Designing a nanobody against a Bacillaceae DUF7662 protein

Let's begin with a lysine. It sits one residue from the end of our target, a DUF7662 domain-containing protein from Bacillaceae, and offers a binder both a positive charge and a long hydrocarbon stem.

Here is the target: MPKISVYLPLSHYLEQQVSAGKSLVKLSFNEIENLIKGELPPTARNNRNWWANSYNEKSRQCSAWLDYNWIKEDVKLKEEYVVFRYKT

And here is the starting nanobody: QVQLQESGGGLVQAGGSLRLSCAASGTLRNILFRGWYRQAPGKEREFVATINRVDGTAYADSVKGRFTISRDNAKNTVYLQMNSLKPEDTAVYYCAVDKAVGDDSDEIIEYWGQGTQVTVSS

Predicted starting complex, target first:
């Protein structure tokens, strides 16, 4: 088995949403933690750059949405939610 | 910057086949291949086919079963195999990519090729 990302359950959730005809998804940080069955790191809760639509060597979490043609459209750290949009 | 070069268009009889290629060059960090779009004269540009990084594909209903999108990551090239072509497929075909700007930006820049003409005669 290839190594599995902690964030793969978020990817599967987003796949399910597009299959259900949804192209815009709002998720609270707590909902994401429930999906991944774990905690988001402090940087996800405190630094909007953690959610950037950008591959780099330091963070690969964006593969959870970018690899599936979703982009992060917005993140609200104080309100603790993120918005994803399906890109076609 | 990113450059996209489409090729493979041309004139073909109805029922025939063409294979389009879209090669990307330039600064390709943070590039997302979106796939193919088309625009017929007097109409709005429309989605044709997309492929994601895990090889998931989606197609417009009008081309499903006839067109196949694929990717060669080593060549930074996306292909559109078009079979059972109909006069209604006549259009300029464009490939497109998105590029995320910087490490901290929500901004996405779209890059489009110049297009390749596909003409299907009856």
């Amino acid at each position: 088995m290839p190594k599995i990302s902690v964030y793969l359950p978020l990817s599967h959730y987003l796949e399910q949403q597009v299959s259900a005809g949804k192209s815009l998804v709002k998720l609270s940080f707590n909902e994401i933690e429930n999906l991944i069955k774990g905690e988001l790191p402090p940087t996800a809760r405190n630094n909007r750059n953690w959610w950037a639509n950008s591959y780099n060597e330091k963070s690969r979490q964006c593969s959870a949405w970018l690899d599936y043609n979703w982009i992060k459209e917005d993140v609200k750290l104080k309100e603790e939610y993120v918005v994803f949009r399906y890109k076609t | 910057q990113v450059q996209l070069q489409e090729s493979g268009g041309g004139l073909v009889q109805a029922g025939g086949s063409l294979r389009l290629s879209c090669a990307a060059s330039g600064t390709l960090r943070n590039i997302l291949f979106r796939g193919w779009y088309r625009q017929a004269p007097g109409k709005e540009r429309e989605f044709v086919a997309t492929i994601n990084r895990v090889d998931g594909t989606a197609y417009a209903d009008s081309v499903k079963g006839r067109f196949t999108i694929s990717r060669d990551n080593a060549k930074n090239t996306v292909y559109l195999q078009m079979n059972s072509l109909k006069p209604e497929d006549t259009a300029v075909y464009y490939c497109a990519v998105d590029k995320a700007v910087g490490d901290d930006s929500d901004e996405i820049i779209e890059y489009w090729g110049q297009g390749t003409q596909v003409t299907v005669s009856s």

Numbering runs sequentially along each chain, without an antibody scheme. Every structure here is computed, and the effect of each change is inferred from a prediction of the interface rather than measured.

Our lysine is the target's K87. At the start, the binder's D98 and E110 in CDR3 form salt bridges with it, while D106 pairs with target R48 and K72. CDR1 meets the target loop carrying S54 and Y55, and CDR2 lies along target residues 67 to 69. Each variant is compared with the baseline, the best design so far.

We start in CDR1 with N30D/L32K, which is predicted to be damaging. N30 hydrogen-bonds to target S54 and the backbone of Y55, and L32 packs against target Y55 and L66. The variant has no reliable pose. A charge may be unwelcome on that hydrophobic patch, though either change could be responsible.

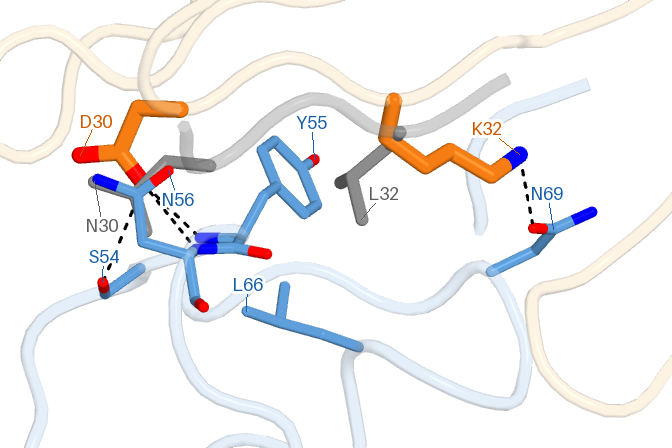
N30D/L32K beside target S54, Y55 and L66, with old side chains gray, new ones orange and target residues blue. In every panel, a dashed line is a polar contact in that particular model; the description keeps to bonds found in a majority of the models.

For N30P/A58V, the predicted effect is positive. Proline gives up the asparagine's hydrogen bonds and rests against target Y55. In CDR2, V58 grazes target Y86, where alanine had no steady contact, and framework F47 gains packing on target T88. Nonpolar contact may be worth more here than those bonds, but we can't divide the credit. Both changes enter the baseline.

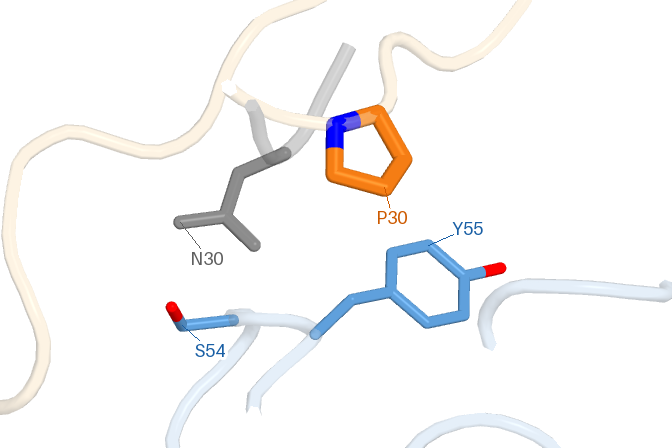
N30P beside target S54 and Y55.

N52L/D98Y/G102Y is predicted to be severely damaging. In the baseline, N52 of CDR2 packs against target Y68 and N69, while D98 and G102 only brush target K87 and S54, respectively. No dependable pose emerges. Three larger side chains may simply be too much to fit.

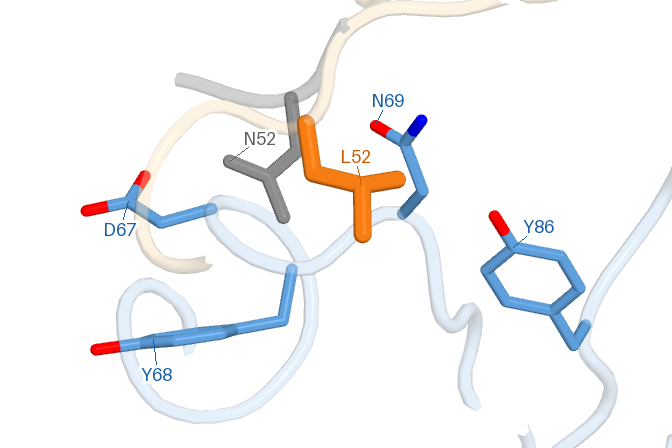
N52L laid onto the earlier pose, near target D67, Y68 and N69.

With V101P, in CDR3, the predicted effect is strongly negative. The valine has no steady target contact, yet the variant cannot be placed with confidence. Contacts don't explain this; perhaps proline restricts the loop in a way that suits this baseline poorly.

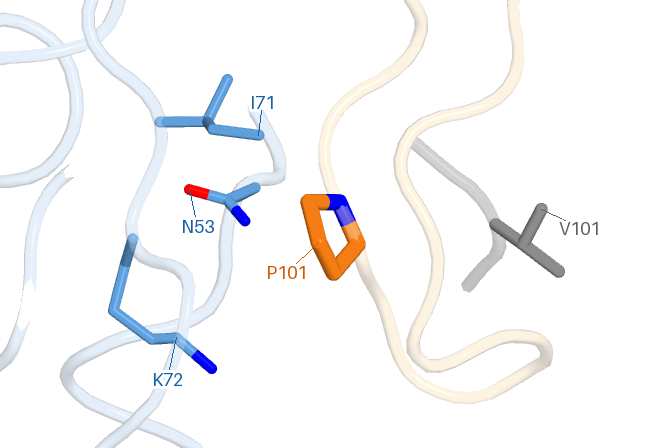
V101P laid onto the earlier pose, near target N53, I71 and K72.

Back in CDR1, F33Y/R34K is predicted to be damaging. Either ring at 33 just skims target N69. K34 keeps a positive charge near target K87, as arginine did, and adds packing and a hydrogen bond at target T88. The binder's T50 switches its hydrogen bond from target N69 to Y86. Contacts are mostly gained, so they offer no clear reason for the decline.

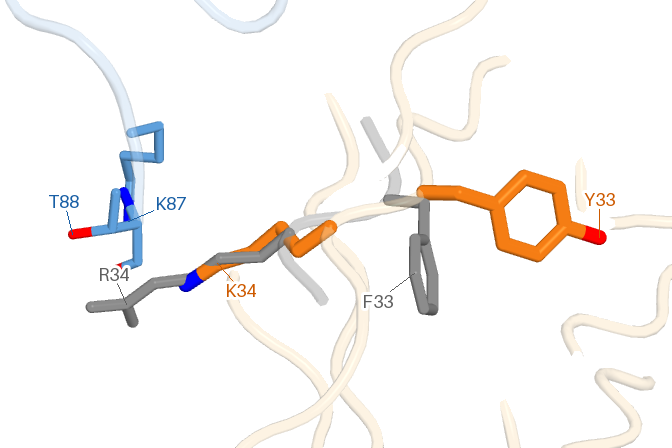
R34K/F33Y near target K87 and T88.

The charge reversal E110K is predicted to be advantageous. It replaces a salt bridge to target K87 with a like charge, which should be costly, but the pose shifts. The binder's L32 gains target N53 while losing L66, and its F33 settles against target L66 and N69. Binder P30 leaves target Y55, and binder R34 no longer sits near K87's charge. I infer that the new seating outweighs the lost bridge. E110K joins the baseline.

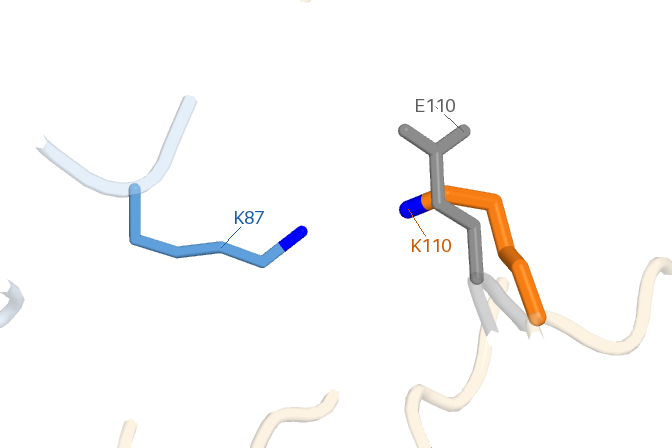
E110K beside target K87.

D103Y, also in CDR3, has a strongly negative predicted effect. The backbone of D103 hydrogen-bonds to target S54, whereas tyrosine makes only glancing contact with target A52 and S54. Since the lost bond comes from the backbone, the ring probably displaces the loop.

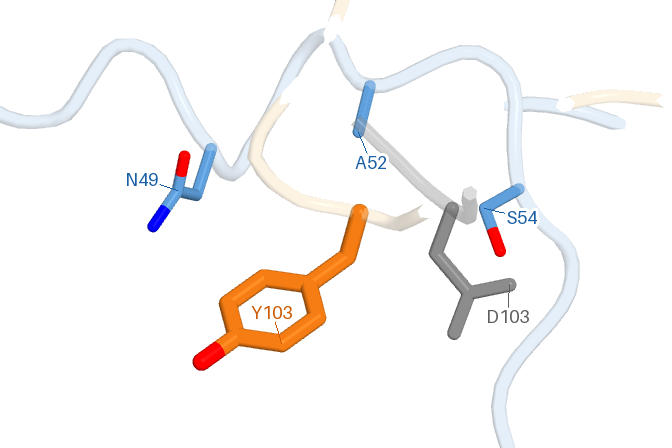
D103Y near target N49, A52 and S54, with the old binder laid onto the new pose.

N52S/V58A/G102K is predicted to do heavy damage. The binder's N52 now hydrogen-bonds to target N69 and the backbone of D67, and the shorter serine hardly reaches them. Alanine at 58 keeps the packing on target Y86 but loses N69, and K102, like glycine, only brushes target S54. Despite a new backbone bond from binder T57 to N69, a looser CDR2 is a plausible cause.

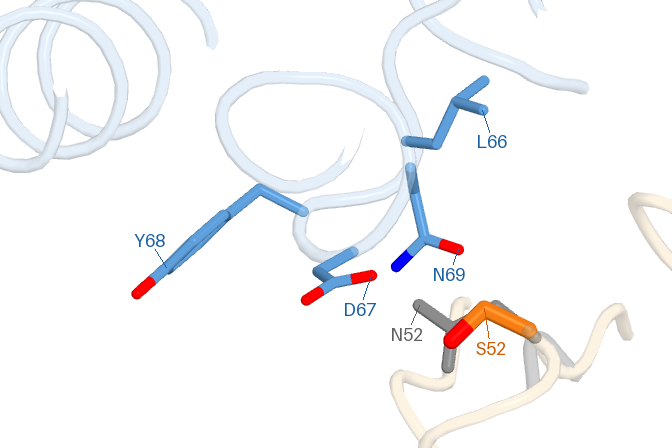
N52S beside target L66, D67, Y68 and N69.

R29S/V58T/G102S is predicted to be tolerated, with essentially no difference. Position 29 in CDR1 has no steady contact either way, and S102 loses only a faint touch on target S54. Threonine, shaped much like valine, still packs on target Y86 and adds hydrogen bonds to it and N69. The extra bonds bring no evident net gain, and the baseline stays.

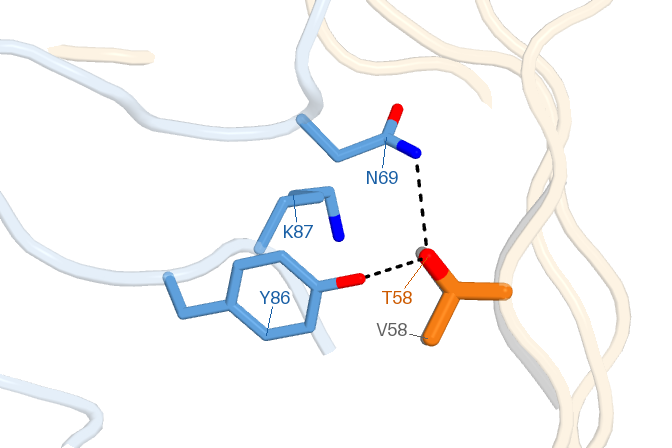
V58T near target N69, Y86 and K87.

For D106S, the predicted effect is negative. The aspartate bridges target R48 and K72, while serine manages just a hydrogen bond to K72. The binder's D104 steps in to pair with R48, but its I108 loses target N53. This basic patch seems to prefer an acid that reaches both charges.

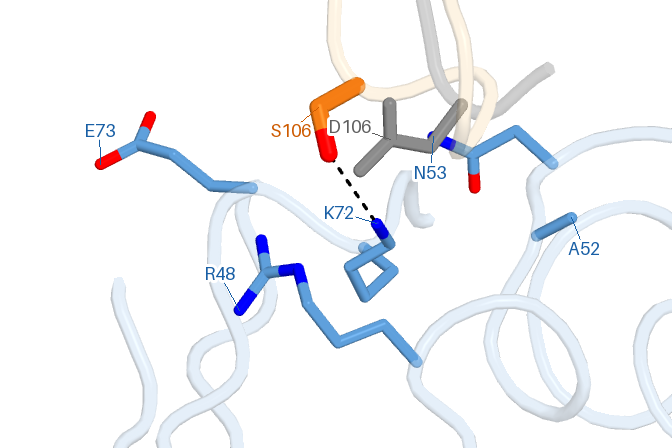
D106S beside target R48, A52 and K72.

L32A/V54T/G56A is predicted to be very damaging. In the baseline, L32 packs on target N53 and Y55, binder V54 packs on target D67, and G56 grazes target N69. The variant yields no trustworthy pose. Trimming the leucine would remove much of its packing, though the two CDR2 changes may also contribute.

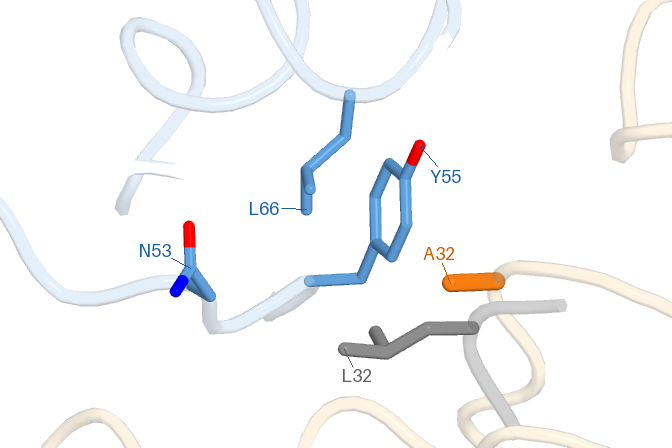
L32A near target N53, Y55 and L66.

I108W, in CDR3, has a large negative predicted effect. Isoleucine packs against target N53 and I71, but tryptophan keeps only I71, and framework Y37 loses its hydrogen bond to target K87. The broad ring appears to fit poorly where a compact aliphatic group sat.

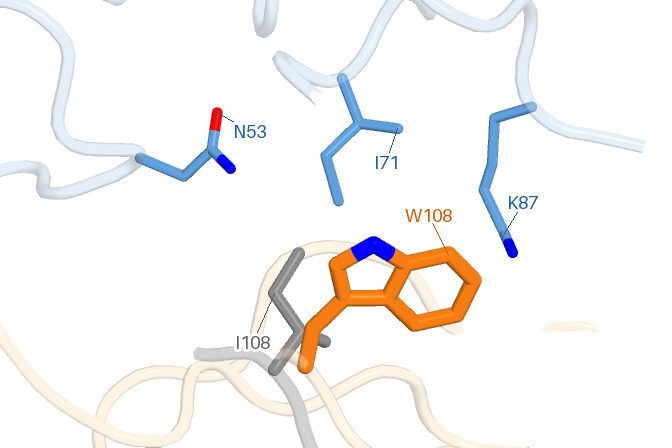
I108W among target N53, I71 and K87.

R53W/V58L/S105Q is predicted to be highly damaging. The binder's R53 lies against target Y55, V58 against target N69 and Y86, and S105 lightly against target residues 52 to 54. With no credible pose for the variant, crowding is only a guess, and no one change can be blamed.

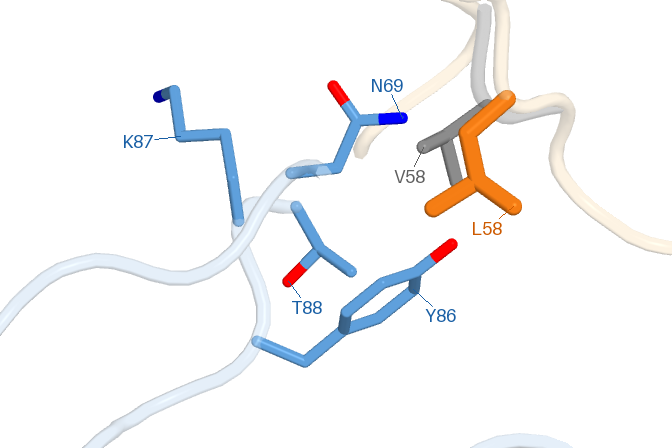
V58L laid onto the earlier pose, near target N69, Y86 and K87.

With D98G, the predicted effect is sharply negative. D98 forms a salt bridge with target K87 in this baseline, and without it no reliable pose is found. With position 110 now a lysine, this acid may be especially valuable, although glycine could also loosen CDR3.

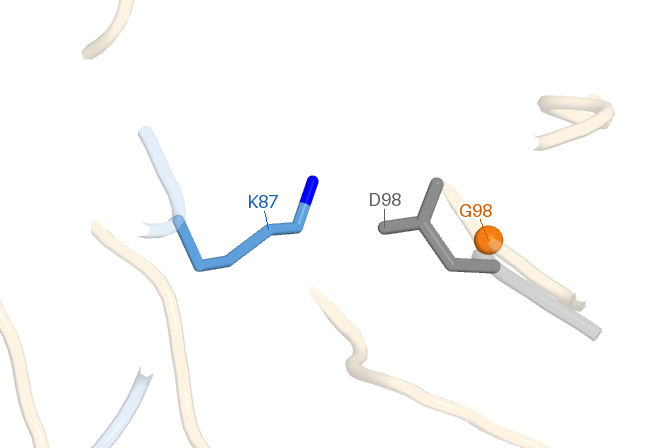
D98G laid onto the earlier pose, beside target K87.

T57Y, in CDR2, is predicted to be strongly damaging. Both threonine and tyrosine make only marginal contact with target N69, so the contacts leave this result unexplained.

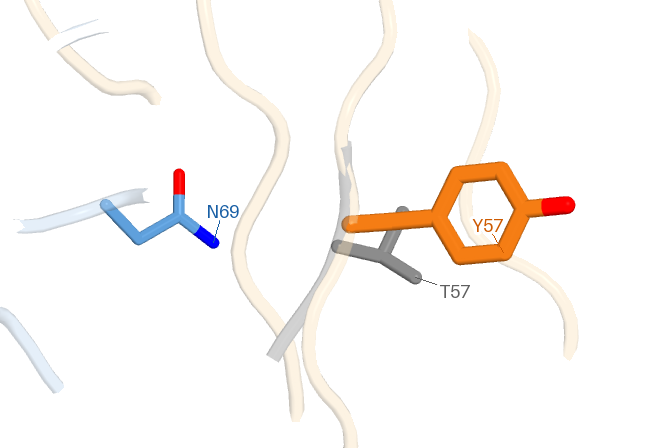
T57Y beside target N69.

For F33V, the predicted effect is strongly negative. The phenylalanine packs against target L66, N69, I71 and K87, and the valine variant has no convincing pose. Valine is hydrophobic too, but presumably too short to span that surface.

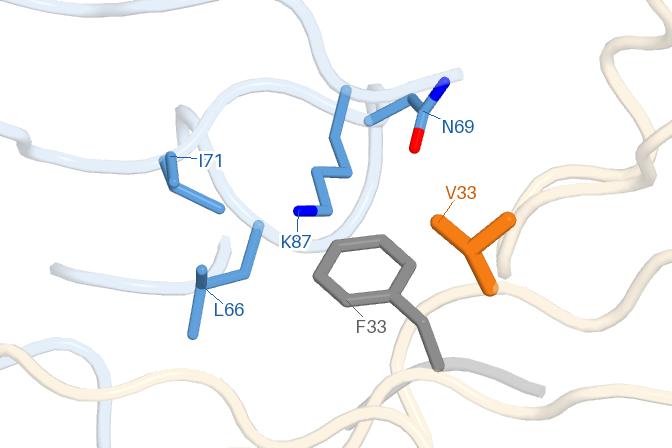
F33V among target L66, N69, I71 and K87.

R34M/V101P/I108L is predicted to be advantageous. Neither residue at 34 has a steady target contact. P101 packs on target N53, which valine did not, and L108 keeps both target N53 and I71. The binder's L32 regains target L66, and D98 adds packing on target K87. On the other side, binder F33 loses target N69, and D106 comes near the like charge of target D74. Recall that V101P alone was predicted to be very damaging before E110K. The shifted pose or its two companions may accommodate it, so the credit belongs to the set. All three are kept.

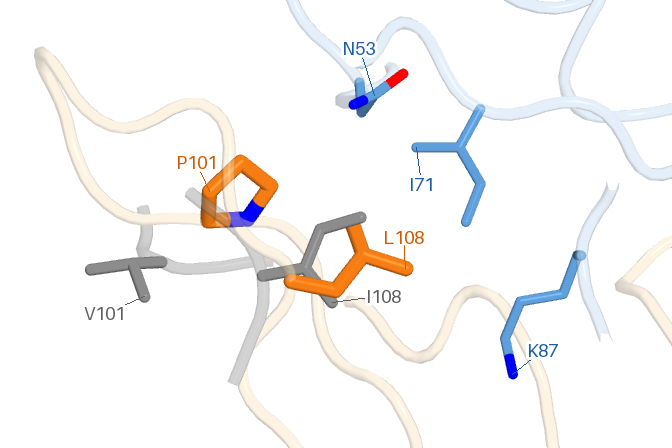
I108L/V101P near target N53, I71 and K87.

That gives us the best design overall, N30P/R34M/A58V/V101P/I108L/E110K, with a confidently modelled interface and a large predicted improvement over the start.

Its sequence is: QVQLQESGGGLVQAGGSLRLSCAASGTLRPILFMGWYRQAPGKEREFVATINRVDGTVYADSVKGRFTISRDNAKNTVYLQMNSLKPEDTAVYYCAVDKAPGDDSDELIKYWGQGTQVTVSS

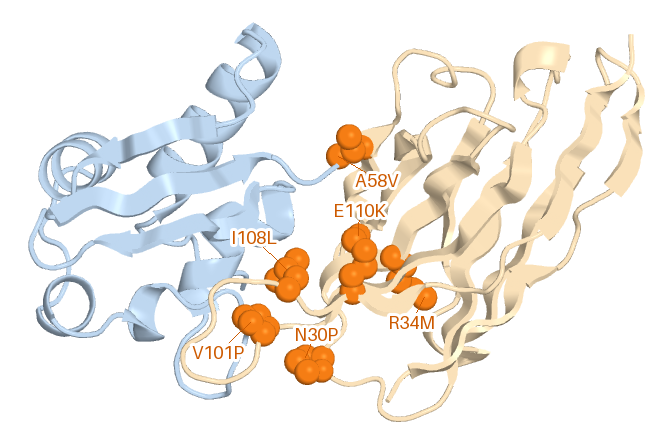
The final complex, with the target pale blue, the binder pale orange and side chains that differ from the start as orange spheres.

So what does this target want? The predictions favor a hydrophobic center: phenylalanine at binder position 33 against target L66, I71 and K87, leucine at 32 against target N53, Y55 and L66, and isoleucine or leucine at 108 against target N53 and I71. Around it they favor two acids, D98 for target K87 and D106 for target R48 and K72. In CDR2, the evidence comes from combined changes and points to asparagine at 52 for hydrogen bonds to target D67 and N69, and valine or threonine at 58 against target Y86.

The predictions argue against shrinking F33, removing either acid, or putting bulky aromatics at 57, 103 or 108, and proline at 101 depends on its context. Nor do they reward every salt bridge: lysine is favored over glutamate at 110, apparently because of how the whole nanobody then sits.